Engineer: The surface this antibody Fv covers on the bacterial endolytic peptidoglycan transglycosylase RlpA is mostly loops, rich in positive charge and dotted with hydrophobic side chains.

The target is: MVAAGGTAAIAKTEKGRASWYAMTSRTASGERANPNAMTAAHRRLKFGTRVKVTNKRNGRSVVVCINDRGPFVRGRIIDVTRAAAKELGFIRAGSVMVDVDVVGRETDGCA

The starting design is: VH: QITLKESGPTLVKPTQTLTLTCTFSGFSLDNFGDSVSWIRQPPGKALEWLASIDALDAKDYNPSLKSRLTVTKDTSKNQVVLTMTNMDPVDTATYYCARVDGTIIDYWGQGTLVTVSS VL: DIQMTQSPSSLSTSVGDRVTITCRASQDIHNYLAWYQQKPGKAPKLLIYDATKLQSGVASRFSGSGSGTDFTFTISSLQPEDVATYFCQQSYGDHWTFGQGTKLEIK

The two are predicted to dock like this:
Amino acid sequence: MVAAGGTAAIAKTEKGRASWYAMTSRTASGERANPNAMTAAHRRLKFGTRVKVTNKRNGRSVVVCINDRGPFVRGRIIDVTRAAAKELGFIRAGSVMVDVDVVGRETDGCA
Amino acid sequence: QITLKESGPTLVKPTQTLTLTCTFSGFSLDNFGDSVSWIRQPPGKALEWLASIDALDAKDYNPSLKSRLTVTKDTSKNQVVLTMTNMDPVDTATYYCARVDGTIIDYWGQGTLVTVSS
Amino acid sequence: DIQMTQSPSSLSTSVGDRVTITCRASQDIHNYLAWYQQKPGKAPKLLIYDATKLQSGVASRFSGSGSGTDFTFTISSLQPEDVATYFCQQSYGDHWTFGQGTKLEIK
């Protein structure tokens, strides 16, 4: 749930698979990819959106900021950085089922 | 049924500030994922995206025009307001507001022609 | 900025003909490409989103194909009511840009 002063916004949970990557090229938002940052790629969410990603296998969660587009693989809903995957505990597995919940958005990007 | 309608002055003088209101129905800017964008089209020319505002009051501006633009909303009235300062005859255009679903512009207002001349 | 280059700039053809319009992005935009129809004095109408998907209520003679940098819009059999200007638009990047348009006329 995203709360603002007064009326609470309706939160949407997206369920699907996450994977991770470690690249340093420019992202779709124009930011340089940093595998050590808490950022992610998503097909639709606006850049600067912050989402809580929960690993359904182990219950761990992190907040990541959307700065890229993708993934383009059926059944995958988010690609996180290596740092985020480490905190979520799925580096070795390569992919995991997650819940993705929007928790906010900042217009100054992810940096 | 989603609808949007632009209202405001149709004639402004150079250097004046333009204020346009988008009134919409059939959706609310309290649903995350929805936003309203302002887009303009000079006569006979390409569409140009200007600004957007979403449910979290996050605002995006065309970087070439950012210093002249302000977008605000009044959720209780289902309205979004665009303010553009220091108008010039080159700003003569049809101004549209449009609903955006994630990355898809799916509903447009009818547009309002704003002429900037002495 | 991601530039959208559209061709041709204008096209004159006959009712029943197949119409093809192309759009090229200055970088890979995957499938973040929409096509719009705009009749004189009217707002744009969304026809195709995600490069290939037909918007609800849009006639099946309209279609889109392509991914990456090269995209094609097709009208399989031109109808008189299809006289309009057609625009592509990308939504991959931080801010969105439109092609210059293709004016479609009937001979």

Analyst: The structures here are computed, and every verdict on binding is a prediction drawn from a modeled interface, with nothing measured. Numbering is sequential along each chain. Binder residues carry VH or VL, and unprefixed residues belong to the target.

Engineer: The first step combines VH D54G, VL Y32K and VL D50G. The aspartates form salt bridges with R105 and R44 respectively, while the tyrosine lies against R43, R69 and F72 and hydrogen-bonds to the R43 backbone. What happens?

Analyst: It ranks lower than the start, which stays the running best. No reliable pose emerges. Removing acids and adding a lysine probably suits this basic surface poorly, though the swaps are not separated.

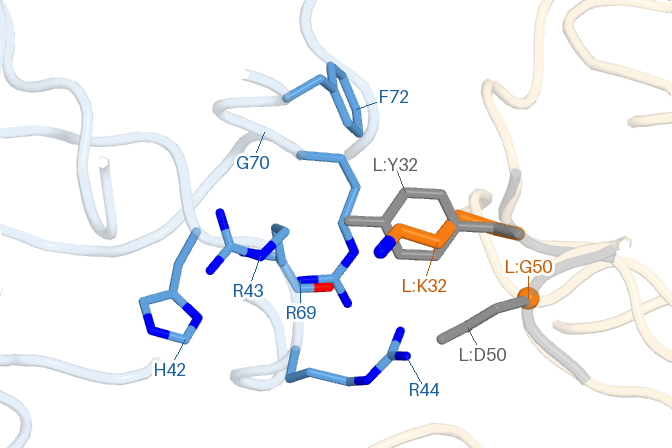
VL Y32K and VL D50G overlaid on the earlier pose near R43, R44 and F72, with old side chains gray, new ones orange and target residues blue. The close-ups each come from a single predicted structure, whose polar contacts are dashed; only those that persist from model to model count as bonds in the text.

Engineer: What about VH S35D, VH A58N and VL Y92H? The serine grazes K46, the alanine rests on R105, and the tyrosine meets A28 and R69.

Analyst: Predicted binding is reduced. The binder's placement is uncertain, so contacts cannot identify the cause.

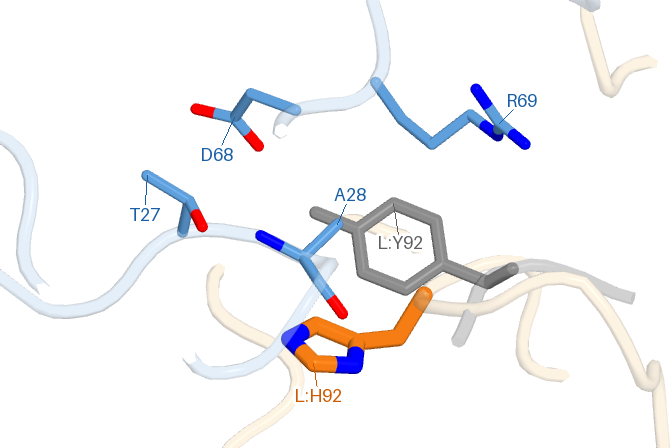
VL Y92H beside A28 and R69.

Engineer: And VL Y92V alone, replacing that ring against A28 and R69?

Analyst: A predicted loss, with no dependable pose. Valine may be too short to cover the same surface.

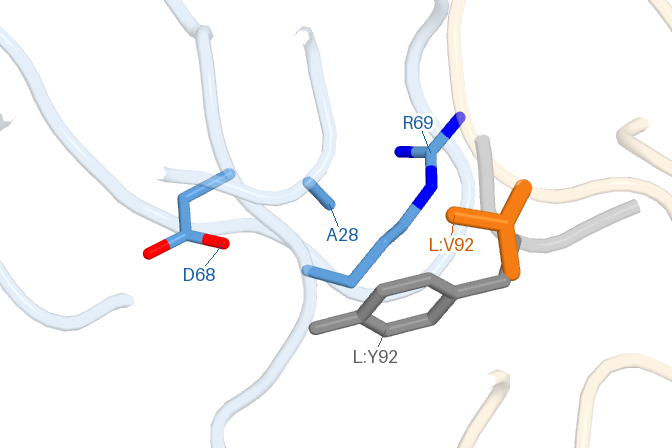
VL Y92V overlaid on the earlier pose near A28 and R69.

Engineer: Next come VH A58S, VH K59Y and VL D50W. The alanine contacts R105, the lysine brushes R105 and T107, and the aspartate pairs with R44.

Analyst: This is expected to be a weaker binder, and its contacts are unresolved. Losing the R44 charge partner is one possible contributor.

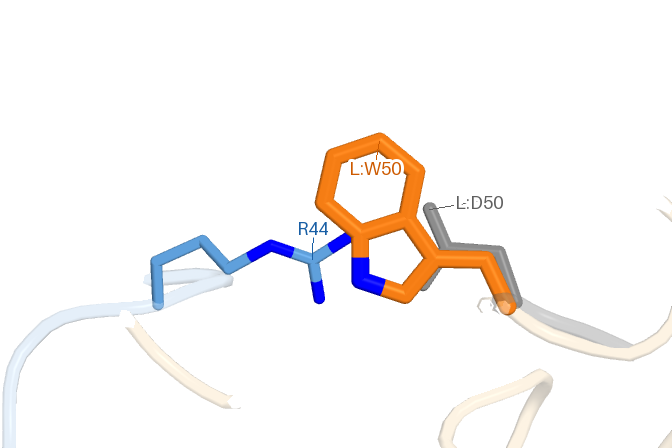
VL D50W overlaid on the earlier pose beside R44.

Engineer: How does VH A58S fare by itself, where alanine touches R105?

Analyst: It ranks lower. Without a trustworthy pose, the cost of adding a hydroxyl goes unexplained.

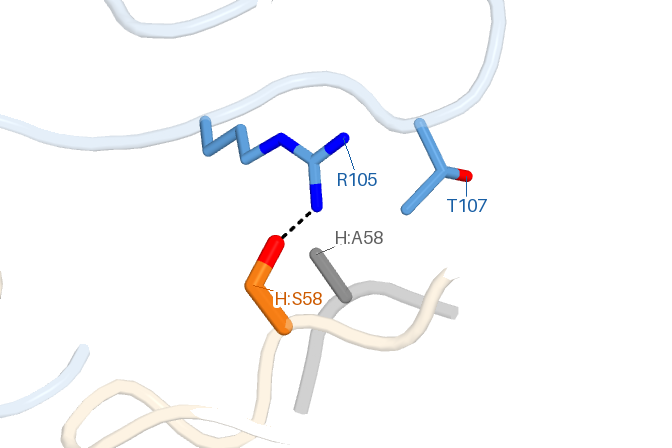
VH A58S near R105 and T107.

Engineer: Suppose VH A58S joins VH D54E and VL Y32V. Both old VH residues contact R105, and the tyrosine spans R43, R69 and F72.

Analyst: Predicted binding is about unchanged, so the start remains the running best. The glutamate keeps the R105 salt bridge, the serine hydrogen-bonds to R105, and the valine retains only F72. VH T103 leaves R44 and VH F32 trades L45 for G104, while VH D34 and VH D101 pair with K12. The new contacts may offset the lost ones.

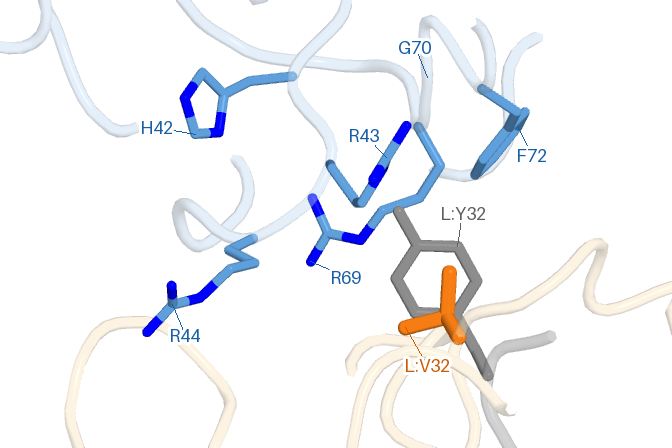
VL Y32V near R43, R69 and F72.

Engineer: Then what of VH D54E alone, lengthening the acid that pairs with R105?

Analyst: It is expected to reduce affinity, and the binder finds no clear placement. Like VH A58S, it loses alone yet is tolerated in the combination, which suggests that its effect depends on the rest of the interface.

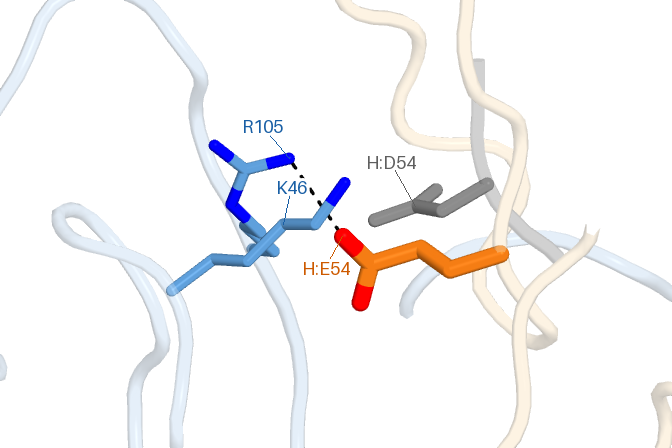
VH D54E near K46 and R105.

Engineer: VL Y92P puts proline where tyrosine meets A28 and R69. How does it rank?

Analyst: Lower, with the pose in doubt. Proline removes the aromatic surface and constrains the backbone, and either could matter.

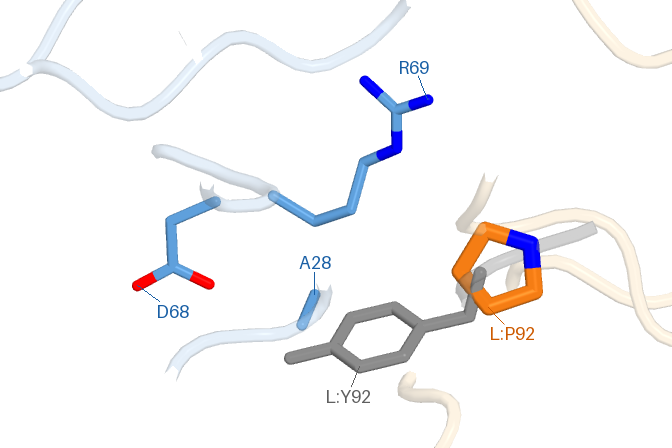
VL Y92P overlaid on the earlier pose near A28 and R69.

Engineer: In CDR-H3, VH I104W replaces an isoleucine lying against R44.

Analyst: Predicted binding is reduced. No firm contacts can be assigned, but tryptophan may be too bulky there.

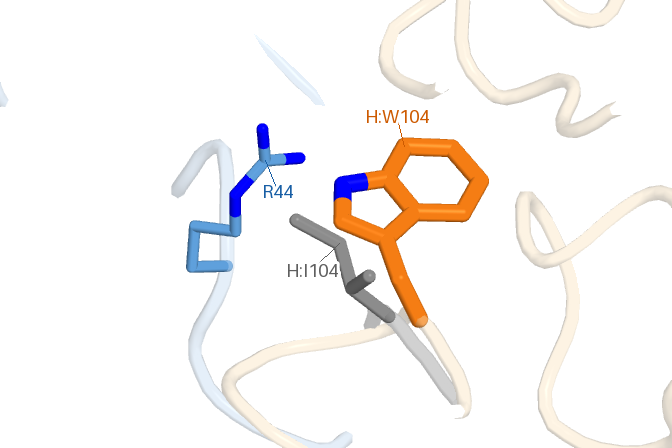
VH I104W overlaid on the earlier pose beside R44.

Engineer: What does VH A58N do alone, at the alanine next to R105?

Analyst: It gives a predicted loss and no settled pose. Taken with serine, this hints that a small nonpolar residue fits best in the starting context.

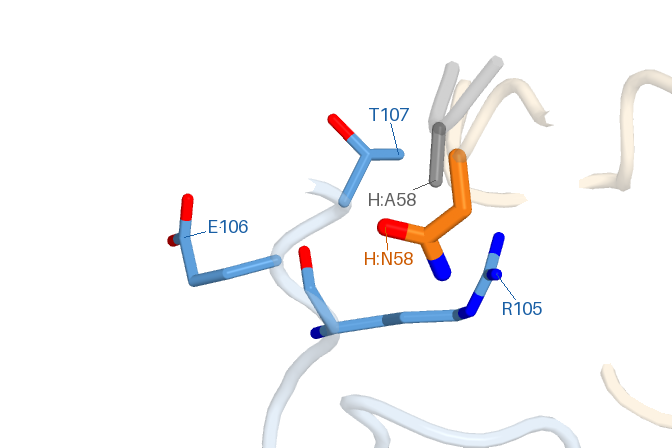
VH A58N overlaid on the earlier pose near R105 and T107.

Engineer: And VH D60L? That CDR-H2 aspartate forms salt bridges with K46 and R105.

Analyst: The variant is expected to bind more weakly. Its geometry is unclear, but leucine cannot pair with either charge, a likely reason.

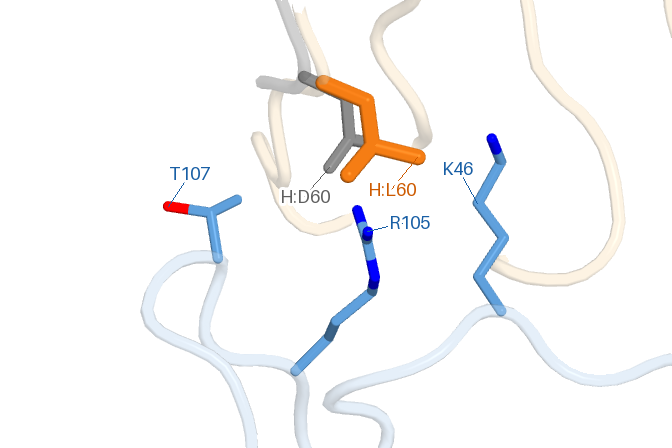
VH D60L overlaid on the earlier pose near K46 and R105.

Engineer: In CDR-H1, VH F32V replaces a phenylalanine resting on L45, T49 and V102.

Analyst: That ranks far higher and becomes the running best. Valine keeps V102, contacts A9, I10 and A11, and forms a backbone-to-backbone hydrogen bond with I10. VH D30 makes a similar bond to I10, and VH S35 hydrogen-bonds to K46. The smaller side chain seems to let the target's N-terminal segment lie along the loop.

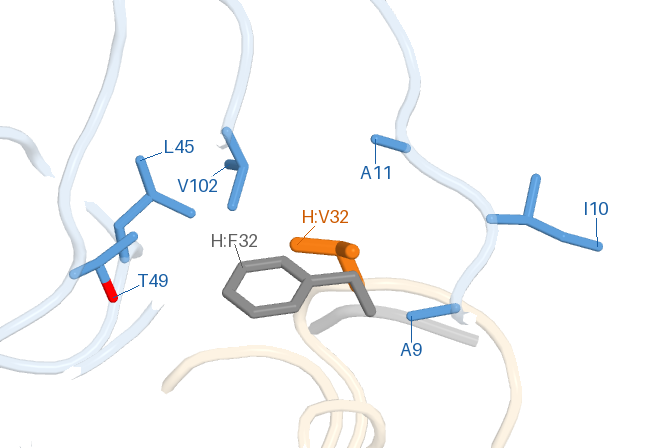
VH F32V among A9, I10, A11, L45 and V102.

Engineer: On that background, what about VL D94M? The CDR-L3 aspartate now sits against S29.

Analyst: Predicted binding is improved, and the swap carries forward. Methionine contacts F47, whose ring plausibly suits a long, flexible side chain with more nonpolar surface.

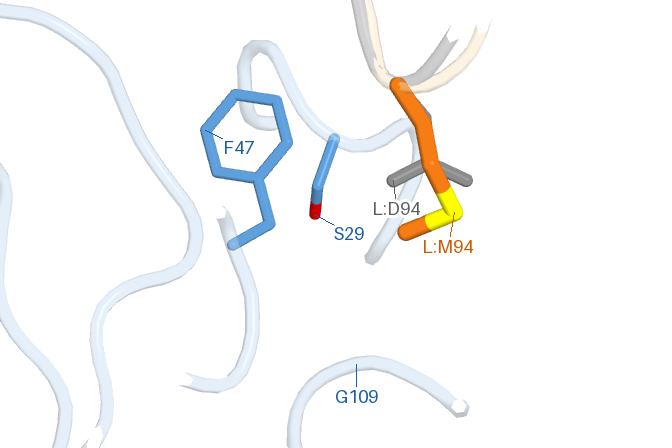
VL D94M near S29 and F47.

Engineer: Now take VH A55S, VL Y92F and VL M94W. The alanine skims A9, the tyrosine contacts A28 and R69, and the methionine touches F47.

Analyst: A large predicted loss, with no convincing pose. The rigid tryptophan or the missing tyrosine hydroxyl could be responsible, but no swap is isolated.

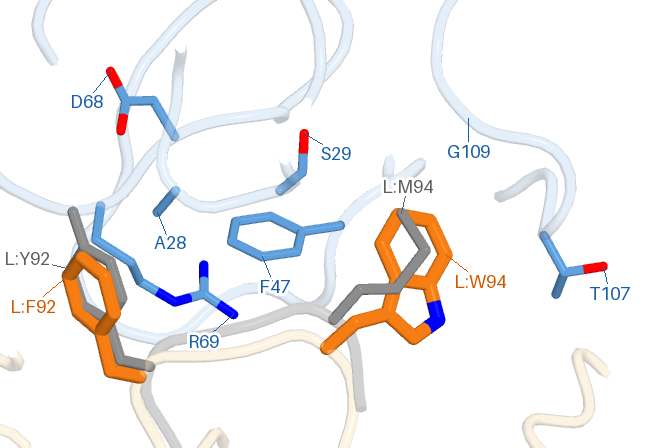
VL M94W and VL Y92F near A28, F47 and R69.

Engineer: How about VH G33L, VH K59S and VL M94R? The glycine has no lasting target contact, the lysine just reaches R105 and T107, and the methionine lies on F47.

Analyst: Together they are expected to enhance affinity, and all three enter the running best. Leucine settles against R44 and L45, while serine only grazes T107. Arginine keeps the F47 contact despite the like charge of R105 nearby. VH D101 gains a salt bridge and a backbone hydrogen bond with R44 as VH T103 lets go, and VH D54 meets K46. Filling the space beside R44 may drive the gain, though the credit cannot be divided.

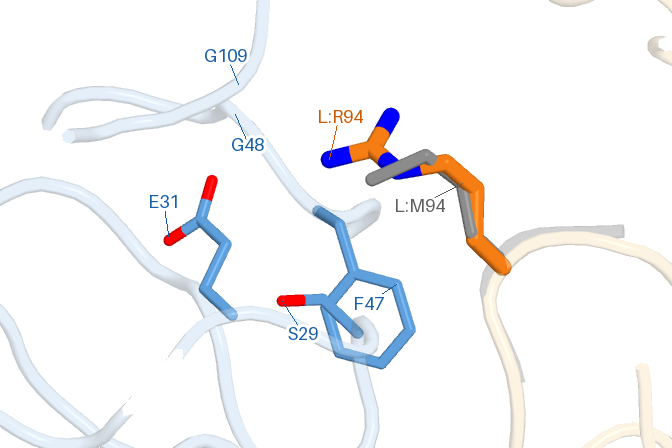
VL M94R near S29, E31 and F47.

Engineer: From there, consider VH V32I, VH S35G and VH A55G. The valine now touches A11 and V102, the serine hydrogen-bonds to K46, and the alanine has no consistent partner.

Analyst: The design ranks far lower. Isoleucine contacts I10 and L45 instead, and neither glycine holds the target. VH L33 loses R44 and L45, and VH D101 loses its backbone hydrogen bond with R44. The larger residue may displace its neighbor, and the missing K46 bond could add to the cost.

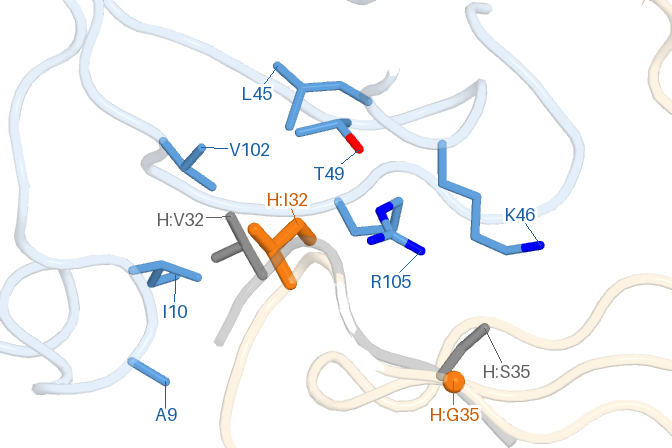
VH V32I and VH S35G near I10, L45, K46 and V102.

Engineer: What follows from VH S35D, VH D101E and VL Y92L? The old residues engage K46, then R44, then A28 and R69.

Analyst: Predicted binding is greatly reduced. The new aspartate forms a salt bridge with K46 and leucine keeps A28 and R69, but the glutamate has no stable contact, and VH G102 loses its backbone hydrogen bond with K46. A new charge pair apparently cannot make up for a loosened CDR-H3, although any of the swaps may contribute.

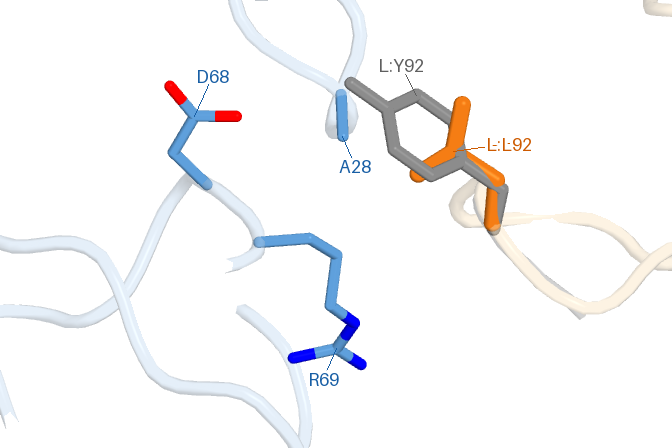
VL Y92L beside A28, D68 and R69.

Engineer: And VH L33H, where leucine lies against R44 and L45?

Analyst: It is expected to be a much weaker binder. Histidine keeps only L45. VH D101 loses R44 and VH S35 loses its K46 bond, while VH T103 and VH S52 pick up those respective partners. This single swap suggests that leucine's nonpolar bulk supports the surrounding polar contacts.

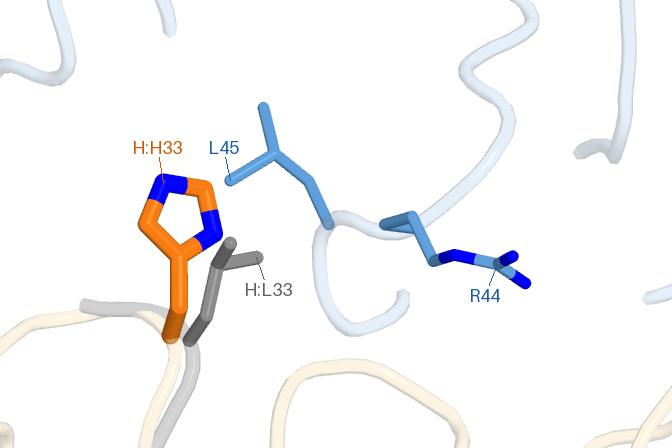
VH L33H beside R44 and L45.

Engineer: Which design ranks highest overall?

Analyst: The one carrying VH F32V, VH G33L, VH K59S and VL D94R. It ranks far higher than the start, and its interface is predicted with confidence.

Its sequence is: VH: QITLKESGPTLVKPTQTLTLTCTFSGFSLDNVLDSVSWIRQPPGKALEWLASIDALDASDYNPSLKSRLTVTKDTSKNQVVLTMTNMDPVDTATYYCARVDGTIIDYWGQGTLVTVSS VL: DIQMTQSPSSLSTSVGDRVTITCRASQDIHNYLAWYQQKPGKAPKLLIYDATKLQSGVASRFSGSGSGTDFTFTISSLQPEDVATYFCQQSYGRHWTFGQGTKLEIK

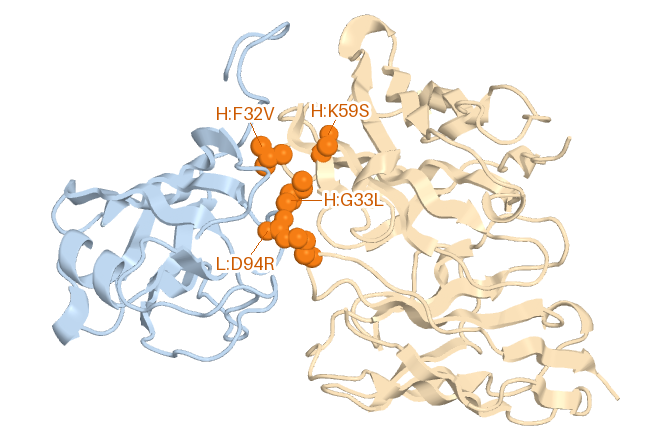
The whole final complex, with the target pale blue, the binder pale orange and side chains that differ from the start as orange spheres.

Engineer: So what does this target want from a binder?

Analyst: The predictions favor aliphatic side chains in CDR-H1: a compact VH V32 against A11 and V102, and VH L33 against R44 and L45. They favor short acids facing the arginines, with VH D54 and VH D60 at R105 and VH D101 at R44, while VH S35 and VH G102 hydrogen-bond with K46. VH L56 and the small VH A58 cover G104 and R105.

On the light chain, they favor rings: VL H30 at F72, VL Y32 across R43, R69 and F72, and VL Y92 at A28 and R69. VL position 94 appears to want a long, flexible side chain against F47, with methionine supported alone and arginine only in combination.

They argue against phenylalanine at VH 32, histidine at VH 33, leucine at VH 60, tryptophan at VH 104, and valine or proline at VL 92. Lengthening VH D54 or making VH A58 polar is also disfavored as a lone swap.